Mutating a minibinder against NusB

The target was the transcription antitermination protein NusB from Burkholderiales.

Target sequence: MGQKVGISARHLAREFVVKGLYSWLISNETQDSADIDAHMREQENFDFADLDLYKNSLYGIIRDASMLREHFAPFISRSYSELSPIEHSIMLLGTYELINSLDVPKRVVLNEAIELAKDFGGTDGFKFINGALDKLAEKIRIHE

Starting 82-residue minibinder: DDADDDIEKAFFRLADRVKRLLDDADNNDDDDSDEIIDLLYEARFEIKIFLDIILPPGSELYKIALYLYRRLERALRRRRRR

A model of the two together, with the target as the first chain:
């Protein structure tokens, strides 16, 4: 069966979301999400990404960024404006998934955020991301 | 326009941080390896986003980004051999 890309397709989608959010953040949040989306779709290997996960996450996060920040802000020791754009992007995506992707277990959301941090920064560079998302998950996924 | 100006300013801030990071890495070669390694990986990823997504290939900023990327790769290889 030709679905060997299925598992990597969702991780690849999350990678594109993080890259799109990075671009959005460094533009001081002035880039239009449709323009970001069009650019991401032109990138090498985009066709292997899970399109629905990518689309829903990119547009949903940009639309709801203020609400997402309010959810995770109590669990980080800095203001979210002091986060690097990479850290900020991963926190936004992780928070979005915890709130909106209830079919994804919280431990999977956390593991994916850790894998994104490893892909983009280093083995242990974003340990606070795991701690913050774990505390947030306990708050909003209380029955899990 | 304003988005392009903001992106260019963000790139120059990143480039300055990367140059300082590389200087610090050279000066503190022996003992801050985990923190410095993490900072080098993060810088490499950010520069890679500019190379792959943000900067037109062949532009002046692209050439600067590529130079910094190669410097970051070298610094990481040096530390991983330890």
């Amino acid at each position: 069966m030709g679905q060997k890309v299925g598992i990597s397709a969702r991780h690849l989608a999350r990678e594109f979301v993080v890259k799109g959010l990075y671009s959005w953040l460094i533009s001081n949040e002035t880039q239009d999400s449709a323009d970001i989306d069009a650019h991401m779709r032109e990138q090498e290997n985009f066709d292997f990404a899970d399109l629905d996960l990518y689309k829903n996450s990119l547009y949903g996060i940009i639309r709801d960024a203020s609400m997402l920040r309010e959810h995770f802000a109590p669990f980080i020791s800095r203001s979210y404006s002091e986060l690097s754009p990479i850290e900020h992007s991963i926190m936004l995506l992780g928070t979005y998934e915890l709130i909106n992707s209830l079919d994804v277990p919280k431990r999977v959301v956390l593991n994916e955020a850790i894998e994104l941090a490893k892909d983009f920064g280093g083995t242990d560079g974003f340990k606070f991301i795991n701690g913050a998302l774990d505390k947030l998950a306990e708050k909003i996924r209380i029955h899990e | 326009d304003d988005a392009d100006d903001d992106i260019e300013k963000a790139f120059f801030r990143l480039a300055d941080r990367v140059k300082r990071l590389l200087d610090d890495a050279d000066n503190n070669d022996d003992d801050d390896s985990d923190e410095i390694i993490d900072l080098l990986y993060e810088a490499r990823f950010e520069i890679k986003i500019f190379l792959d997504i943000i900067l037109p290939p062949g532009s002046e900023l692209y050439k600067i980004a590529l130079y910094l990327y190669r410097r970051l790769e070298r610094a990481l290889r040096r530390r991983r051999r330890r």

All structures and outcomes here were computed rather than measured, and real binding may differ.

The first trial, Phe45Tyr/Ile49Phe, changed the binder's second helix, where Phe45 lay against the target's Ile86 and Phe120, and Ile49 against its Tyr22. With these mutations, the binder was predicted to hold the target less firmly. Tyr45 left Ile86 and hydrogen bonded to the backbone of the target's Asp119, while Phe49 reached Lys19, Tyr22 and Phe120. The added contacts did not explain the loss, though two enlarged side chains a turn apart may have crowded the site.

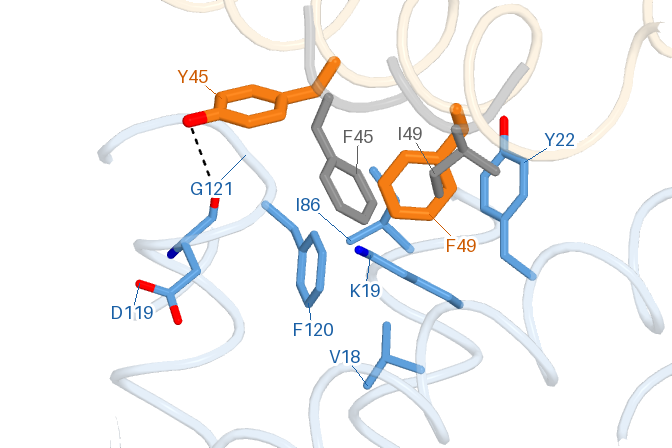
Phe45Tyr/Ile49Phe near the target's Lys19, Tyr22, Asp119 and Phe120, with old side chains gray, new ones orange and target residues blue. Throughout, dashed lines are the polar contacts of just the one model drawn; some don't hold up in repeat predictions, and the text doesn't count them.

The starting design remained the incumbent, the best so far, and received Phe45Tyr/Ile53Leu. Also on the second helix, Ile53 touched the target's Lys19, Met40 and Gln43 and made a backbone hydrogen bond to His39. In the model, this variant plausibly bound about as well as the incumbent, which stayed. Leu53 kept the packing without the hydrogen bond, and Tyr45 rested on Lys19 and Phe120. Leucine's similar size and greasiness probably made it a fair substitute.

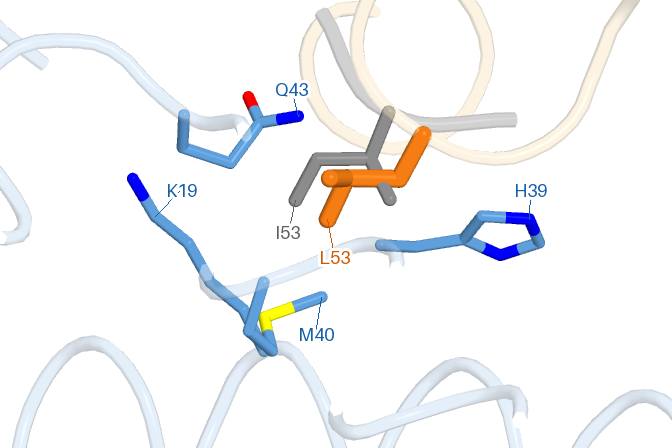
Ile53Leu beside the target's Lys19, His39, Met40 and Gln43.

In Leu14Thr/Tyr41Gln, the binder's first-helix Leu14 had only grazed the target's Tyr22, while its second-helix Tyr41 had covered the target's Gly121 and Gly122. The pair yielded a binder predicted to grip less firmly than the incumbent. Neither new residue kept a steady contact, although the binder's Glu42 now touched Gly121. Losing the ring over the glycines could have mattered, as could placing threonine, a poor helix former, at position 14.

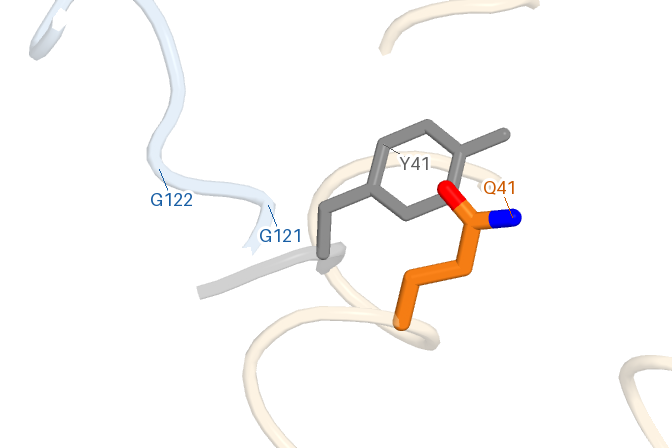
Tyr41Gln beside the target's Gly121 and Gly122.

Next came Ile7Pro/Asp52Glu. Ile7, on the binder's first helix, sat against the target's Ile26 and Ser27, and Asp52, on the second, brushed its Gln43. The variant's predicted affinity decreased sharply, and the model could not place it on the target with confidence. Proline lacks the backbone NH that a helix needs, making it the natural suspect, though this trial alone could not separate the two mutations.

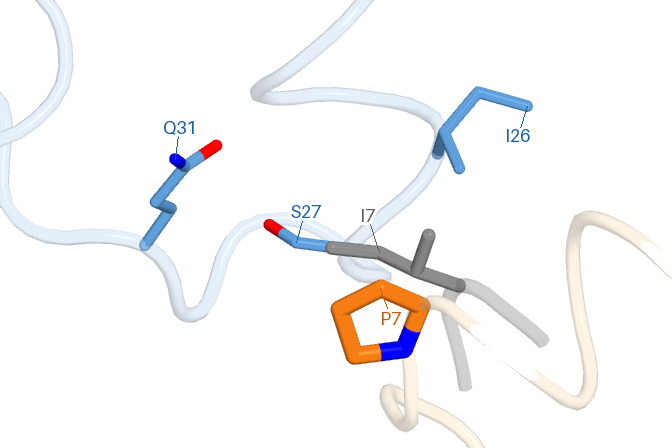
Ile7Pro near the target's Ile26, Ser27 and Gln31.

Tyr41Thr/Asp52Leu replaced the ring over the target's glycines and the acid beside its Gln43. Predicted binding after these mutations was greatly reduced. No reliable arrangement of the complex emerged, so there were no contacts to say whether the missing ring, the missing charge or both were responsible.

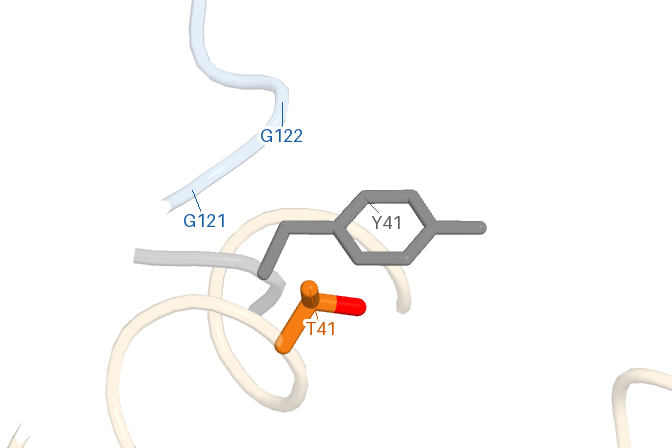
Tyr41Thr beside the target's Gly121 and Gly122.

Ile53Glu put an acid where the binder had nestled among the target's Lys19, Met40 and Gln43. With it, the binder was expected to hold the target far less firmly, and its placement became uncertain. Despite the nearby lysine, this spot appeared to want a hydrophobic side chain, probably because a carboxylate pressed against methionine gives up water for little return.

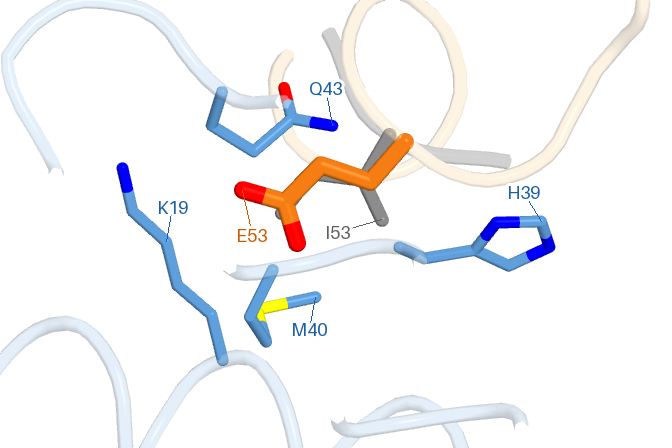
Ile53Glu among the target's Lys19, His39, Met40 and Gln43.

Asp52Glu was then tried alone, lengthening the side chain that had skimmed the target's Gln43. The modelled binder plausibly bound about the same, and the incumbent stayed. Glu52 formed a salt bridge with the target's Lys19 and a backbone hydrogen bond to Gln43, while the binder's Asp6 gained a hydrogen bond to Asn28. Exposed polar contacts often earn little because water competes for them. The result also pointed to proline as the problem in Ile7Pro/Asp52Glu.

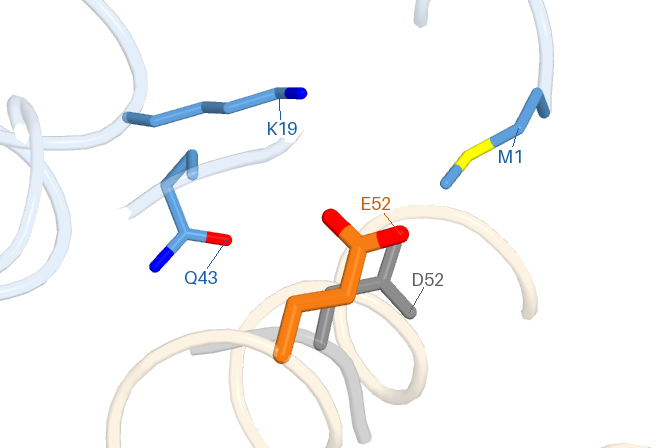
Asp52Glu near the target's Lys19 and Gln43.

Ile49Met/Ile53Thr altered the binder's isoleucines against the target's Tyr22 and against its Lys19, Met40 and Gln43. This yielded a weaker predicted grip than the incumbent's. Met49 touched Lys19 as well as Tyr22, while Thr53 kept Met40 and Gln43 but lost Lys19 and the hydrogen bond to His39. A smaller, more polar residue may have filled position 53 poorly, although the flexible methionine could have shared the blame.

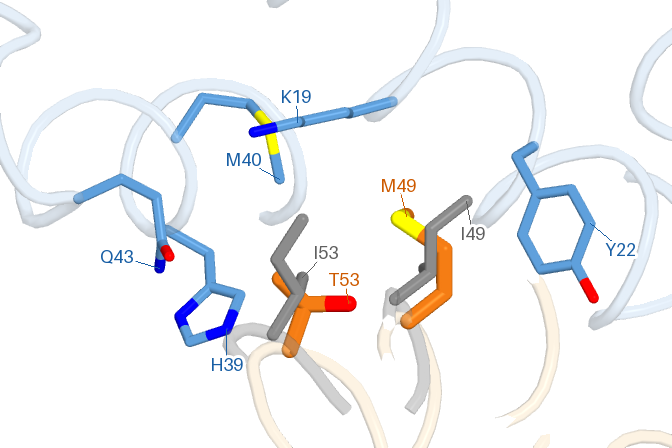
Ile49Met/Ile53Thr near the target's Lys19, Tyr22, Met40 and Gln43.

Ile7Gln changed the first-helix residue that leaned on the target's Ile26 and Ser27. The variant's computed affinity increased greatly, and it became the incumbent. Gln7 kept that packing and added hydrogen bonds to the target's Ser23, including its backbone, and to Gln31. The binder's Asp6 also hydrogen bonded to Asn28. Glutamine probably suited this partly polar patch because its stem could lie against Ile26 while its amide reached partners that isoleucine could not satisfy.

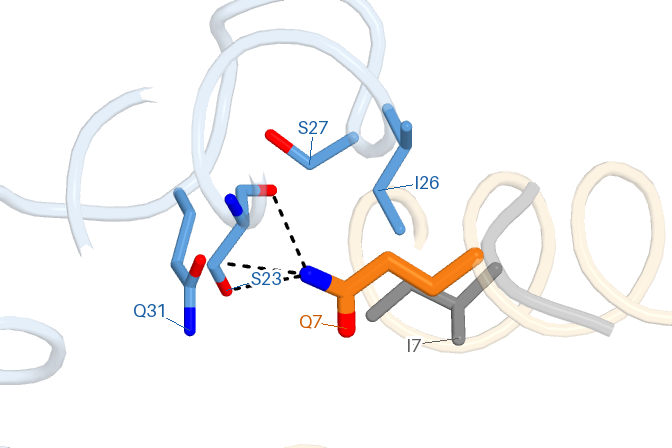
Ile7Gln among the target's Ser23, Ile26, Ser27 and Gln31.

On this new background came Phe45Met/Glu46Met. The binder's Phe45 now touched the target's Lys19, Ile86 and Phe120, while Glu46 lay against Tyr22 and Ile86 and hydrogen bonded to the tyrosine. Predicted binding after the swap was much reduced. Met45 retained only Phe120, and Met46 kept the packing without the hydrogen bond. Bonds from the binder's Asp6 to Asn28 and Asp38 to the Asp124 backbone also disappeared. Losing the polar link to Tyr22 was a plausible cause, though it was not isolated.

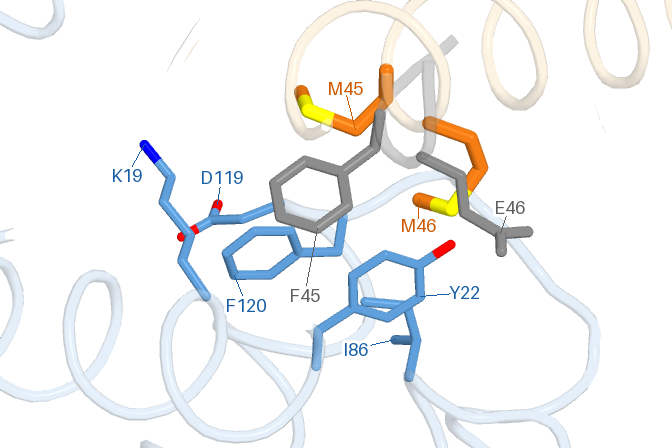
Phe45Met/Glu46Met near the target's Lys19, Tyr22, Ile86 and Phe120.

Ala3Leu/Asp52Val involved the binder's first-helix Ala3, which touched the target's Gln31, and Asp52, which in the incumbent made a backbone hydrogen bond to Gln43. With both mutations, the binder was predicted to hold far less firmly, and no trustworthy docked structure resulted. Leucine may have been too bulky, but this was also another steep loss in which position 52 had given up its charge.

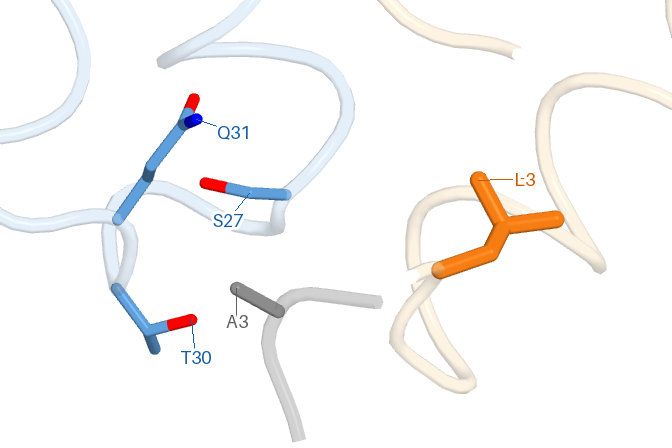
Ala3Leu, laid onto the earlier design's pose, near the target's Ser27, Thr30 and Gln31.

Glu46Lys reversed the charge of the binder residue that hydrogen bonded to the target's Tyr22 and lay against Ile86. According to the model, this variant plausibly bound far worse. Lys46 made only glancing contact with either, and the binder also lost the Asp38 bond to Asp124 and the Ile53 contact with Lys19. Neither lysine nor methionine could replace glutamate's hydrogen bond, suggesting that the tyrosine hydroxyl wanted a good acceptor here.

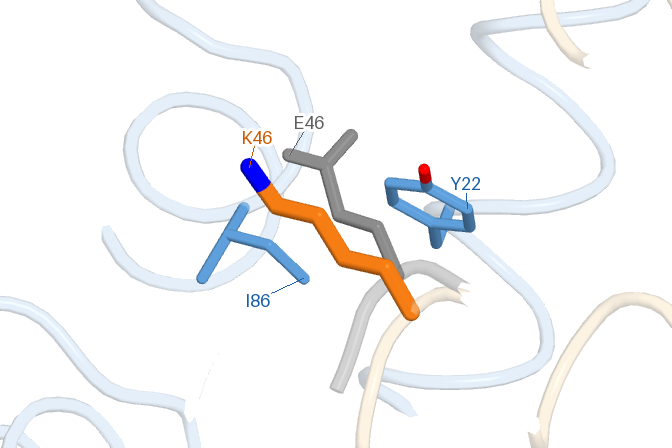
Glu46Lys beside the target's Tyr22 and Ile86.

Asp52Asn removed the charge but kept the shape of the binder residue bonded to the target's Gln43. It yielded a binder expected to grip far less firmly than the incumbent. The backbone hydrogen bond survived, although the distant Asp6 and Asp38 bonds were lost. Local contacts did not explain the drop. Since glutamate had been tolerated and every variant with a neutral residue here fared badly, the negative charge probably mattered, perhaps through attraction to the target's Lys19.

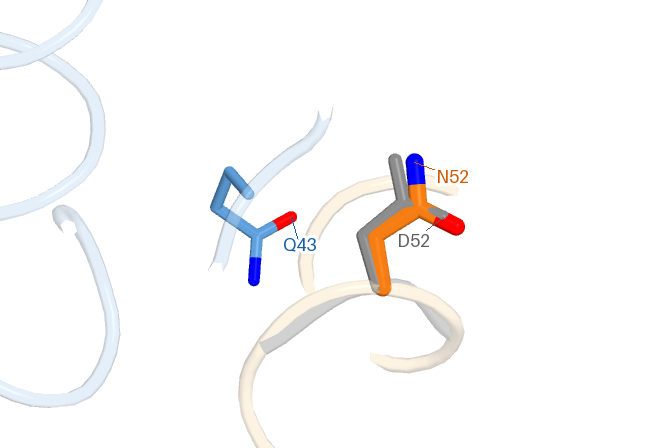
Asp52Asn beside the target's Gln43.

Ala3Val/Ile53Val enlarged the binder's contact residue at the target's Gln31 and shortened the one at Lys19, Met40 and Gln43. The variant's predicted affinity decreased. Val3 had no lasting contact, and Val53 reached only Met40. As with threonine, position 53 seemed underfilled, but either valine could have contributed.

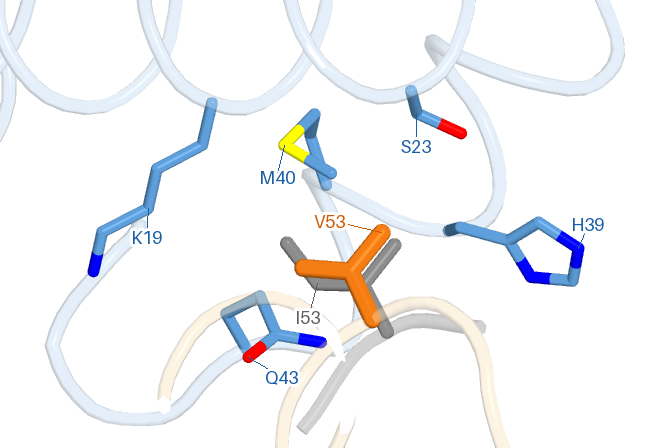
Ile53Val near the target's Lys19, Met40 and Gln43.

Asp38Ser/Phe45Ser placed two serines on the second helix. The binder's Asp38 had touched the target's Gly122 and hydrogen bonded to the backbone of Asp124, close to that residue's own negative charge. Phe45 had lain against Lys19, Ile86 and Phe120. Predicted binding after these mutations improved, and the variant became the incumbent.

Ser38 hydrogen bonded to the backbone of the target's Gly121, and Ser45 to that of Phe120, against which it still rested. The binder's Glu42, Ile49 and Ile54 gained contacts with Gly121, Phe120 and Tyr22, respectively. Relief of charge repulsion and a closer fit to the exposed backbone were both plausible reasons, and neither serine could be credited alone.

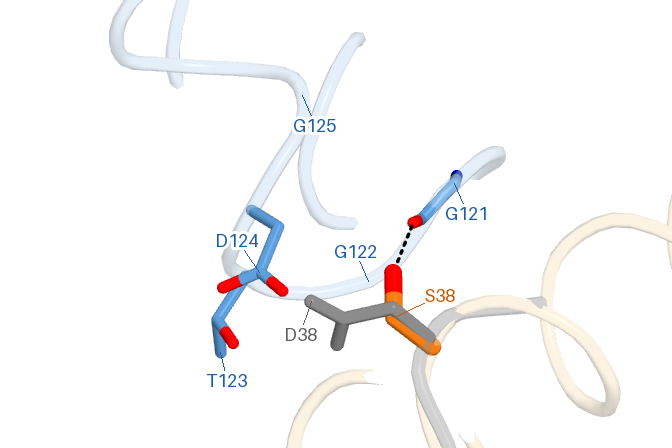
Asp38Ser beside the target's Gly121, Gly122 and Asp124.

Tyr41Lys/Glu42Met followed. By now the binder's Tyr41 only skimmed the target around Lys118 to Gly122, while Glu42 hydrogen bonded to Ser84 and touched Gly121. With these mutations, the binder was predicted to hold about as firmly, so the incumbent stayed. Lys41 touched Gly121, and Met42 covered Gly121 and Gly122. That packing may have offset the lost Ser84 bond, and the tyrosine ring seemed dispensable on this background.

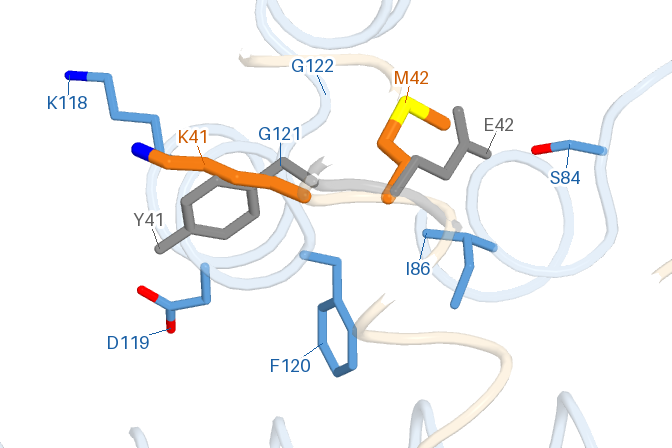
Tyr41Lys/Glu42Met near the target's Ser84, Gly121 and Gly122.

In Ile49Val/Phe50Trp, the binder's Ile49 had touched the target's Lys19, Tyr22 and Phe120, and Phe50 its Tyr22 and Ile26. The modelled variant plausibly bound far worse. Val49 lost Lys19, while Trp50 kept its packing and added a hydrogen bond to Tyr22. On the other helix, the binder's Gln7 lost its bonds to Ser23 and Ala3 left Gln31. The larger ring may have displaced that helix, though valine's part could not be separated.

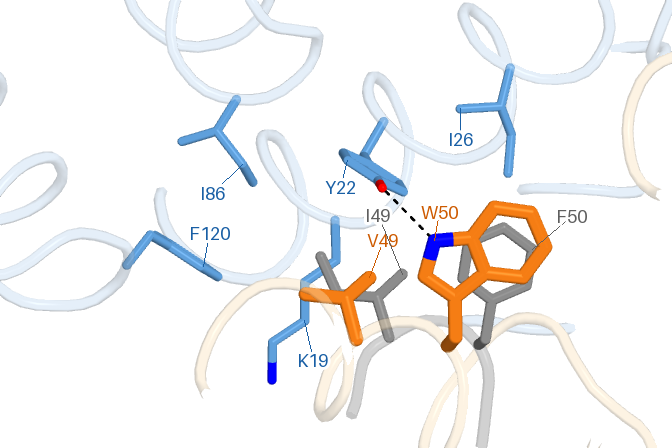
Ile49Val/Phe50Trp near the target's Lys19, Tyr22, Ile26 and Phe120.

The best design overall carried Ile7Gln/Asp38Ser/Phe45Ser. It was predicted to bind far better than the start, with a confidently modelled interface.

Final sequence: DDADDDQEKAFFRLADRVKRLLDDADNNDDDDSDEIISLLYEARSEIKIFLDIILPPGSELYKIALYLYRRLERALRRRRRR

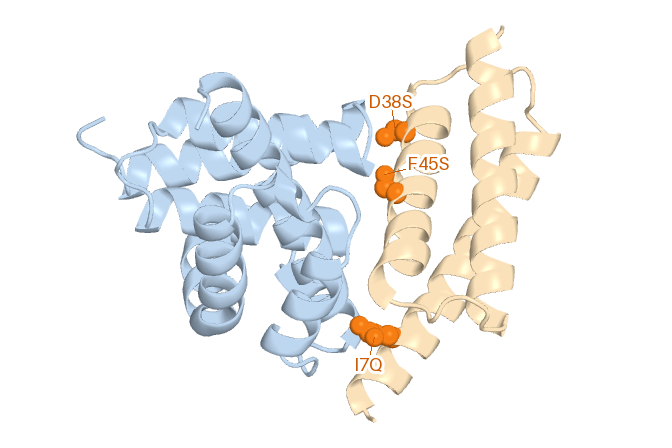
The whole final complex, with the target pale blue, the binder pale orange and side chains that differ from the start as orange spheres.

Against NusB, the predictions favored a hydrophobic center with well-placed polar groups around it. The binder's Ile49, Phe50 and Ile54 covered the target's Tyr22 and its neighbors, and position 53 preferred isoleucine or leucine against Met40 and Gln43. The clearest gain came from glutamine at binder position 7, facing the target's Ser23 and Gln31. The model also favored glutamate at 46 for the target's Tyr22, an acid at 52 near Lys19, and serines together at 38 and 45 along the backbone of Phe120 and Gly121.

The predictions argued most directly against lysine at binder position 46, asparagine at 52 and glutamate at 53. Less certainly, since these came in pairs, they disfavored proline at 7, larger residues at 3, smaller ones at 53, hydrophobic ones at 52 and resizing of 49 and 50.